The target was the inhibitor I9 domain-containing protein of Rhizoctonia solani.

Target sequence: MDYNMSKTPSRIIIAKDGKNIIPDRYIVELKPEGDLNGHLDWMREQAMQHSSQFEVIQKYEFINGYAAKLNGLVLENLAQRDDVKAIVADRVGTLDT

Starting minibinder sequence: SKNVKFSKEEKELFKEISKLLLDMLARGIFTLSEVSEVLNKIEKIYKSKGPYSKTYLENILNFLKNIEKANQ

Predicted starting complex, target first:
């Protein structure tokens, strides 16, 4: 069952090992009941009001989600929304870097 | 007019593919750009609401499962 600690974002899936993350692009999946377009409108308003980055790269209606460029403040706001199922960060490739 | 967008099997395929793609991104098997290429192809099928895309979705799913097994 969900333990929602008052401060902990509970639905972020950043990376299993916490390494090789590129913390500027994410894929976001909403719960099936979430309103994708309404969610995106709200996120754009938050970013504009706070001069923060939120750029939708592509919508993926079949997963009820999207890919976007976003930063830490907007990420925190996103992670607190009840309509979010998962947030997955970009990764460096599996080849040697 | 048609009320049914996709069959039960197609809906399951969409969910299975999305779950696997996001898991593979989280595990570092794919980058976001690579996952997005697959997602873009599937999104085009989804938006076209075209007749039978089942075979195409099955091929994608099998391809991803093979990559997942190779990373076992």
């Amino acid at each position: 069952m969900d333990y929602n600690m008052s401060k902990t974002p509970s639905r972020i899936i950043i990376a299993k090992d916490g390494k090789n993350i590129i913390p500027d692009r994410y894929i976001v999946e909403l719960k099936p009941e979430g309103d994708l377009n309404g969610h995106l409108d709200w996120m754009r308003e938050q970013a504009m009001q706070h001069s923060s980055q939120f750029e939708v790269i592509q919508k993926y209606e079949f997963i009820n989600g999207y890919a976007a460029k976003l930063n830490g403040l907007v990420l925190e706001n996103l992670a607190q929304r009840d309509d979010v199922k998962a947030i997955v960060a970009d990764r460096v490739g599996t080849l040697d870097t | 007019s048609k009320n049914v967008k996709f069959s039960k099997e197609e809906k399951e395929l969409f969910k299975e593919i999305s779950k696997l793609l996001l898991d593979m991104l989280a595990r570092g098997i794919f980058t976001l750009s690579e996952v997005s290429e697959v997602l873009n192809k599937i999104e085009k099928i989804y938006k076209s609401k075209g007749p039978y895309s089942k075979t195409y979705l099955e091929n994608i799913l099998n391809f991803l499962k093979n990559i997942e097994k190779a990373n076992q």

Every structure and binding effect described here was predicted by computation, not measured.

The first step built V35M/Y46W from the starting design, the initial template. The variant was predicted to bind about as strongly as its parent. In the binder's second helix, W46 lay against target E61 and F62 as the tyrosine had, while M35 only grazed target I27, against which the valine had packed. A backbone hydrogen bond to target R91 passed from binder A26 to G28, and binder L32 exchanged target Y26 for A67. The larger side chains brought no net advantage, and neither was kept.

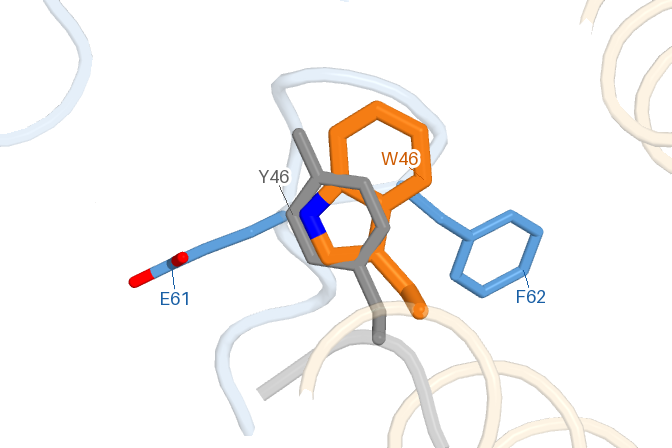
The Y46W change beside target E61 and F62, with the old side chain in gray, the new one in orange and the target's residues in blue. Here and below, any dashes link polar atoms that lie close in one sampled model; the text goes by what most predictions agree on, which may be fewer bonds.

For D23E, the computed verdict was an equivalent binder. The aspartate, in the first helix, had merely brushed target K16, and the glutamate found no lasting partner. Binder R27 ceased to sit near the like charge of K16, without evident benefit. The template stayed as it was.

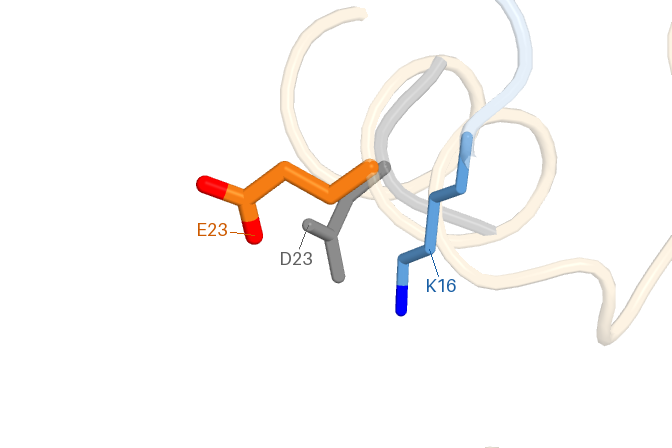
The D23E change, shown with target K16.

The change S18G was predicted to stabilize binding. Serine in the first helix had rested against target I63, whereas glycine made only glancing contact with F62 and I63. Removing a small polar side chain may have eased the fit against this hydrophobic patch, although the contacts alone did not explain the gain. The S18G variant became the template.

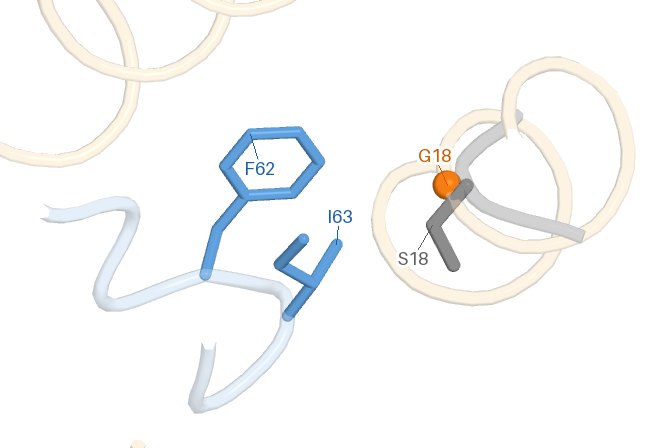
The S18G change, shown with target F62 and I63.

Built from this template, L25H/L39Q was predicted to be much the weaker binder. Binder L25 had covered target I27 and V88, with its backbone hydrogen-bonded to R91, and binder L39 had lain against target Y60 and F62. The variant could not be placed reliably on the target. Putting polar groups on both hydrophobic patches was a likely cause, though the two effects could not be separated. Both leucines were retained.

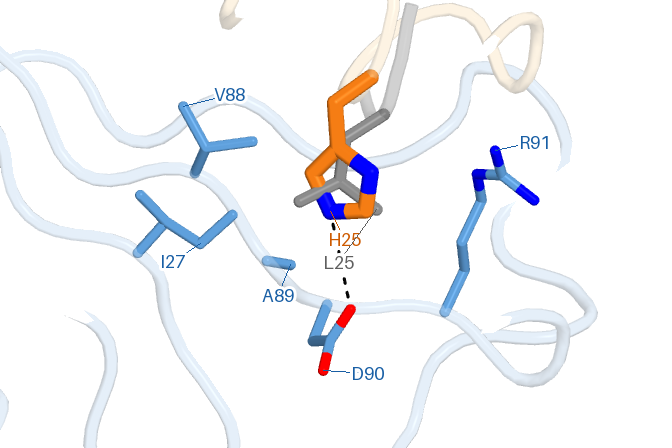
The L25H change, shown with target I27, V88, A89, D90 and R91.

For L32N, the modelled verdict was a severely impaired binder. Near the start of the second helix, leucine had nestled against target R25, Y26, I27 and D90. Asparagine kept the backbone hydrogen bond to D90 and added side-chain bonds to R25 and D90, but packed only against D90. Binder V35 also lost target I27. The new hydrogen bonds apparently could not repay the lost nonpolar contact, and the change was dropped.

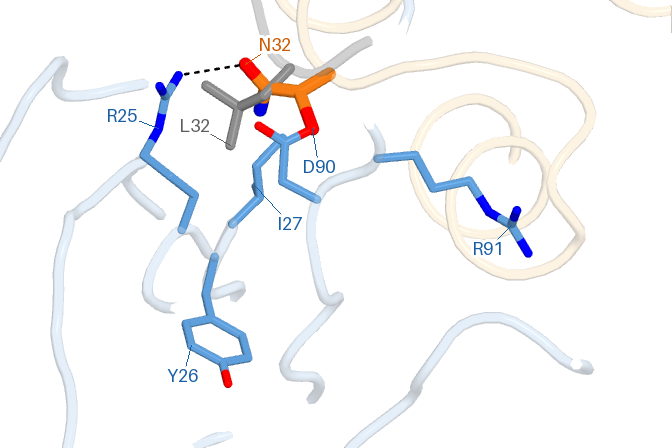
The L32N change, shown with target R25, Y26, I27, D90 and R91.

The change E43K was computed to be strongly destabilizing for binding. In the second helix, glutamate had lain along target Y60, E61 and F62 and hydrogen-bonded to the backbone of the latter two, despite the like charge of E61. Lysine formed a salt bridge with E61 and bonded to target Q58 and the K59 backbone, but gave up the original bonds. A carboxylate can accept hydrogen bonds from backbone amides and lysine cannot, which probably mattered more than pairing the charges. E43 was retained.

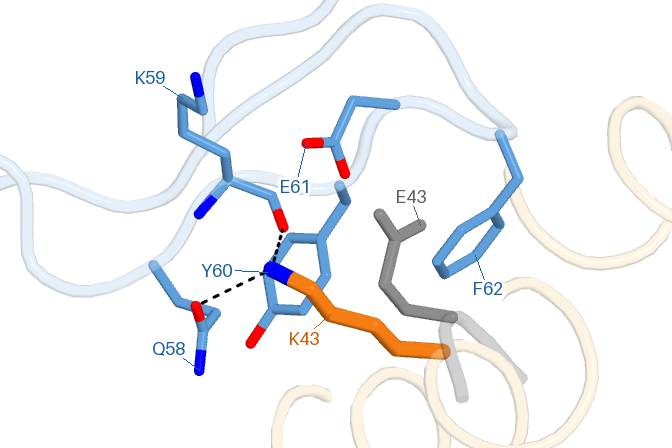
The E43K change, shown with target Q58, K59, Y60, E61 and F62.

The next step built A26R/E43Y from the template, and predicted binding was far weaker. Binder A26, late in the first helix, had made a backbone hydrogen bond to target R91, and binder E43 had held the backbone of target E61 and F62. No dependable arrangement of the new complex emerged. Either an arginine near R91 or the missing carboxylate could have been responsible, and neither change was kept.

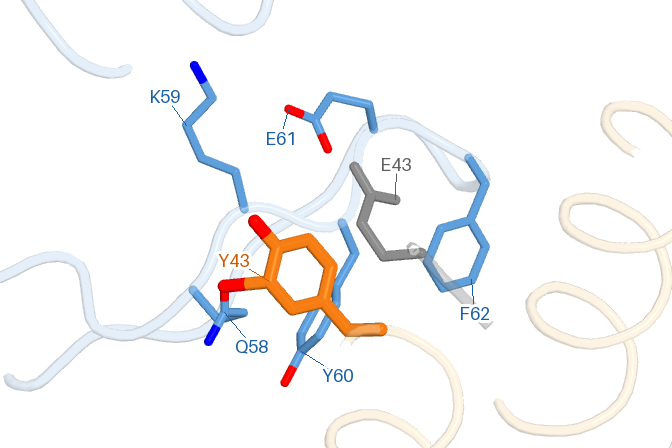
The E43Y change, shown with target Q58, K59, Y60, E61 and F62.

For F14W/Y46V, the prediction was a greatly impaired binder. Binder F14 and Y46 had met target F62 from separate helices, with Y46 also contacting E61. The variant's position on the target was too uncertain to assign contacts. Enlarging one ring while removing the other may have spoiled the fit around F62, and the template was left unchanged.

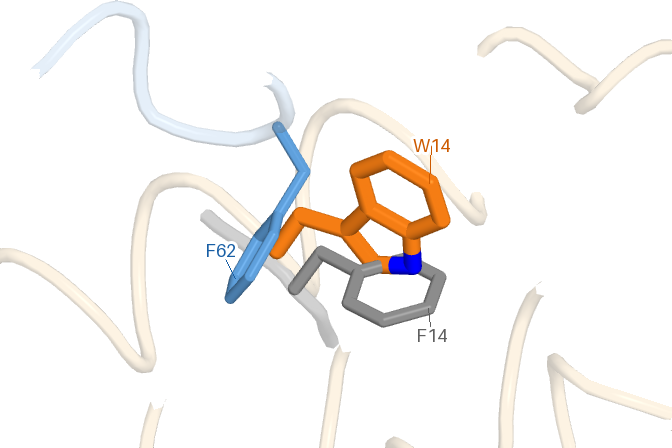
The F14W change, shown with target F62.

The change L32Q was modelled as heavily destabilizing for binding. Glutamine still lay against target D90 but lost the backbone hydrogen bond to it, along with the leucine's packing against R25, Y26 and I27. Binder A26 gained contact with target I13, while binder V35 lost target I27. As with asparagine, a polar amide seemed a poor substitute for hydrocarbon here, and leucine stayed.

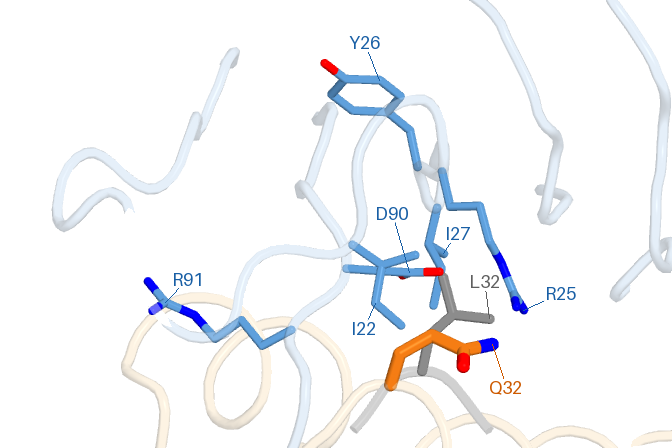
The L32Q change, shown with target I22, R25, Y26, I27, D90 and R91.

Made from the same template, L32F/E43Y was expected to bind much more weakly. F32 reached the same target residues as leucine but lacked the backbone hydrogen bond to D90. Y43 lay against target Q58, Y60 and F62 without the glutamate's bonds to the backbone. Both rings thus found surfaces to cover, apparently at the expense of more valuable hydrogen bonds. The loss could not be assigned to either alone, and the pair was discarded.

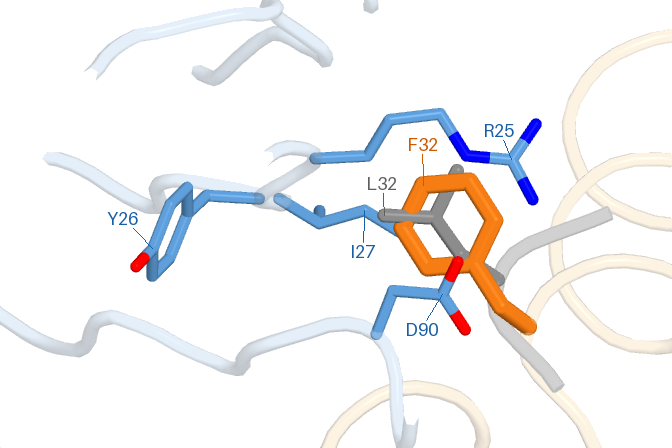
The L32F change, shown with target R25, Y26, I27 and D90.

For F30S/N40Q, the computed verdict was an impaired binder. In the binder's loop, F30 had skimmed target R91, and serine skimmed T94 instead. In the second helix, N40 had packed against and hydrogen-bonded to target Y60, whereas the longer glutamine lay only loosely by Q58 and Y60. The binder shifted, and despite new contacts elsewhere, its L32 came away from target R25, Y26 and I27. That displacement plausibly contributed to the decline, and the changes were not adopted.

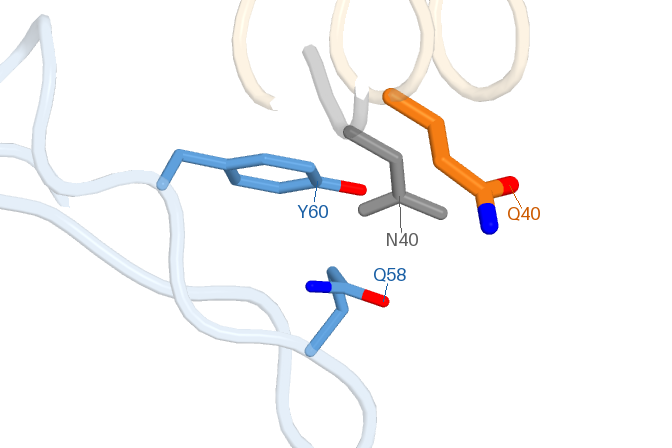
The N40Q change, shown with target Q58 and Y60.

The paired change S36M/I42V was predicted to stabilize binding. In the second helix, S36 had scarcely reached target I27 and Y60, but methionine extended to pack against I57 and A67. V42 preserved the isoleucine's contact with target F62. Binder A26 lost its bond to target R91, and binder V35 its contact with target I27. The methionine's new hydrophobic contact offered a reasonable explanation, although neither change was tested alone. Both joined S18G in the template.

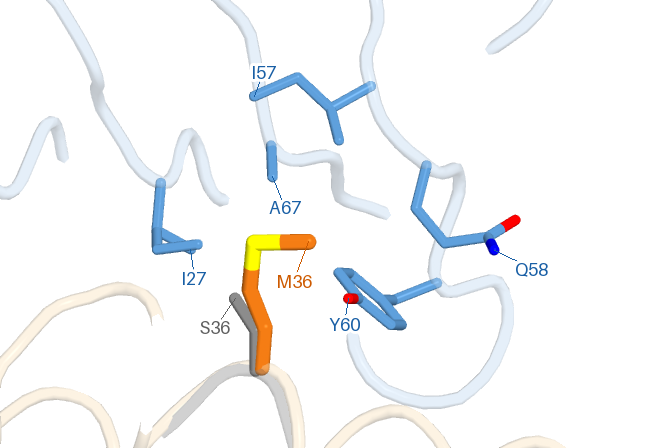
The S36M change, shown with target I27, I57, Q58, Y60 and A67.

Built from the updated template, G28K/L32K was by far the weaker binder in the prediction. At loop position 28, a backbone hydrogen bond to target R91 gave way to one with the backbone of L95. K32 kept contact with target I27 and the backbone bond to D90, and added one to R91, but no longer packed against R25, Y26 or D90. The binder moved, separating its L22 from target I27 and its M36 from target I57. A charge at position 32 or the loss of a flexible glycine may have forced the shift, and neither change was kept.

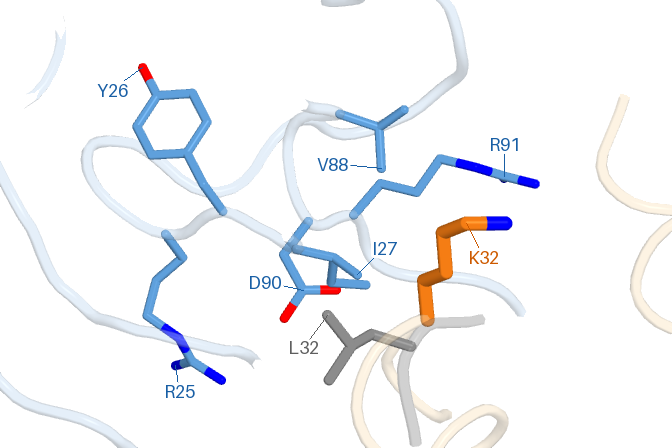
The L32K change, shown with target R25, Y26, I27, V88, D90 and R91.

For L32I, the modelled verdict was an equivalent binder. Isoleucine reproduced both the leucine's packing against target R25, Y26, I27 and D90 and its backbone hydrogen bond to D90. The site appeared to tolerate different branching so long as size and aliphatic character were preserved. With no gain, the template kept leucine.

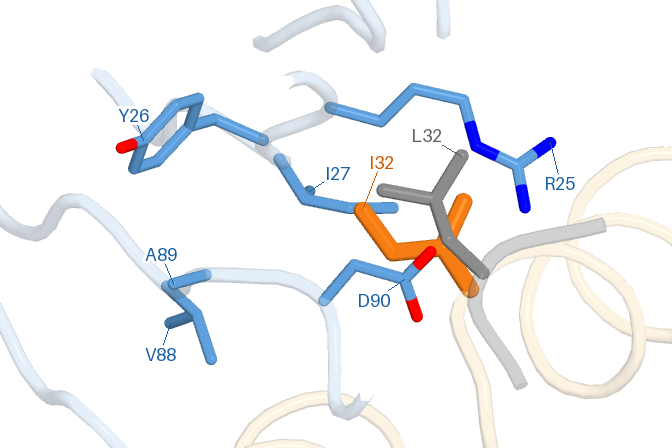
The L32I change, shown with target R25, Y26, I27, V88, A89 and D90.

The paired change R27I/Y46I was computed to destabilize binding sharply. Binder R27, at the end of the first helix, had no persistent partner, and its replacement only brushed target R91. I46 kept the tyrosine's contact with target F62 but lost E61, and binder E43 also lost its packing against E61 and its bond to that residue's backbone. New contacts from binder M36 to target Y60 and binder L39 to target I63 did not compensate. The tyrosine may have helped seat E43, though this step did not isolate its role. The pair was set aside.

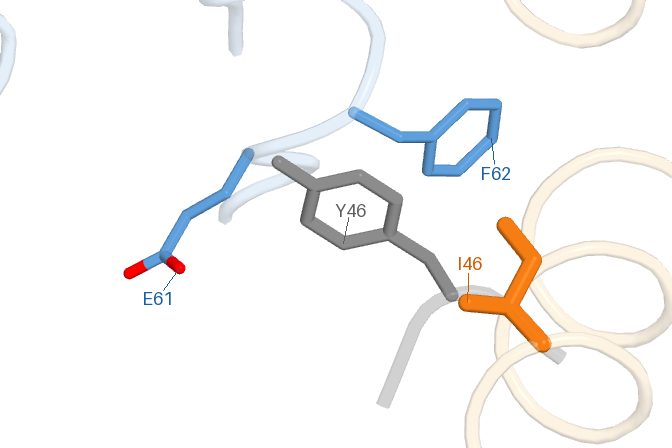
The Y46I change, shown with target E61 and F62.

The T31N/L39Y variant was built from the template and predicted to bind far more weakly. In the loop, N31 remained, like threonine, at the fringe of target D90 and R91, and also grazed G93. Y39 kept the leucine's partners, target Y60 and F62, and added a hydrogen bond to the K59 backbone. These contacts did not explain the loss, although a bulky phenol may have fitted poorly beside the two rings. Neither change was carried forward.

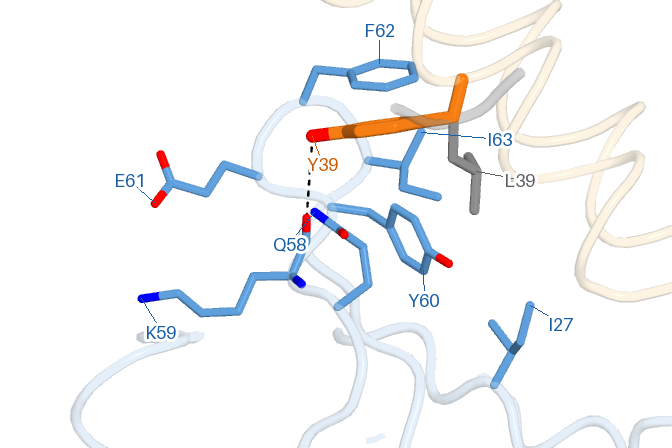
The L39Y change, shown with target I27, Q58, K59, Y60, E61, F62 and I63.

The best design overall was S18G/S36M/I42V. Its interface was modelled with confidence, and it was predicted to bind far better than the starting design.

Final sequence: SKNVKFSKEEKELFKEIGKLLLDMLARGIFTLSEVMEVLNKVEKIYKSKGPYSKTYLENILNFLKNIEKANQ

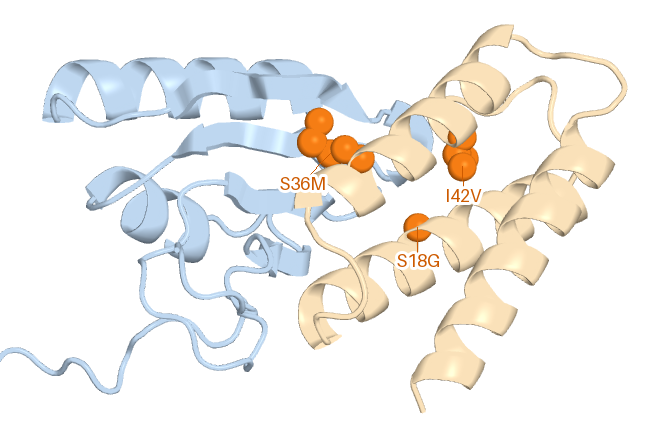
The whole final complex, with the target in pale blue, the binder in pale orange and the changes S18G/S36M/I42V as orange spheres.

The predictions favored a binder that covered two hydrophobic patches on this target. Around target I27 and V88, they favored aliphatic side chains, supplied by binder L22, L25 and a leucine or isoleucine at position 32 whose backbone bonded to target D90. Around target Y60 and F62, they favored aromatic F14 and Y46 with aliphatic L39, supported by hydrogen bonds from binder N40 to target Y60 and from binder E43 to the backbone of target E61 and F62. Glycine was preferred to serine at binder position 18, and methionine at 36, reaching target I57 and A67, was favored together with valine at 42.

The predictions disfavored polar amides at binder position 32 and lysine at 43, even where these added hydrogen bonds or a salt bridge. On the less certain evidence of paired changes, they also argued against polar residues at 25 and 39, lysine at 32, aromatic rings at 32, 39 or 43, a longer amide at 40, and smaller branched side chains in place of Y46.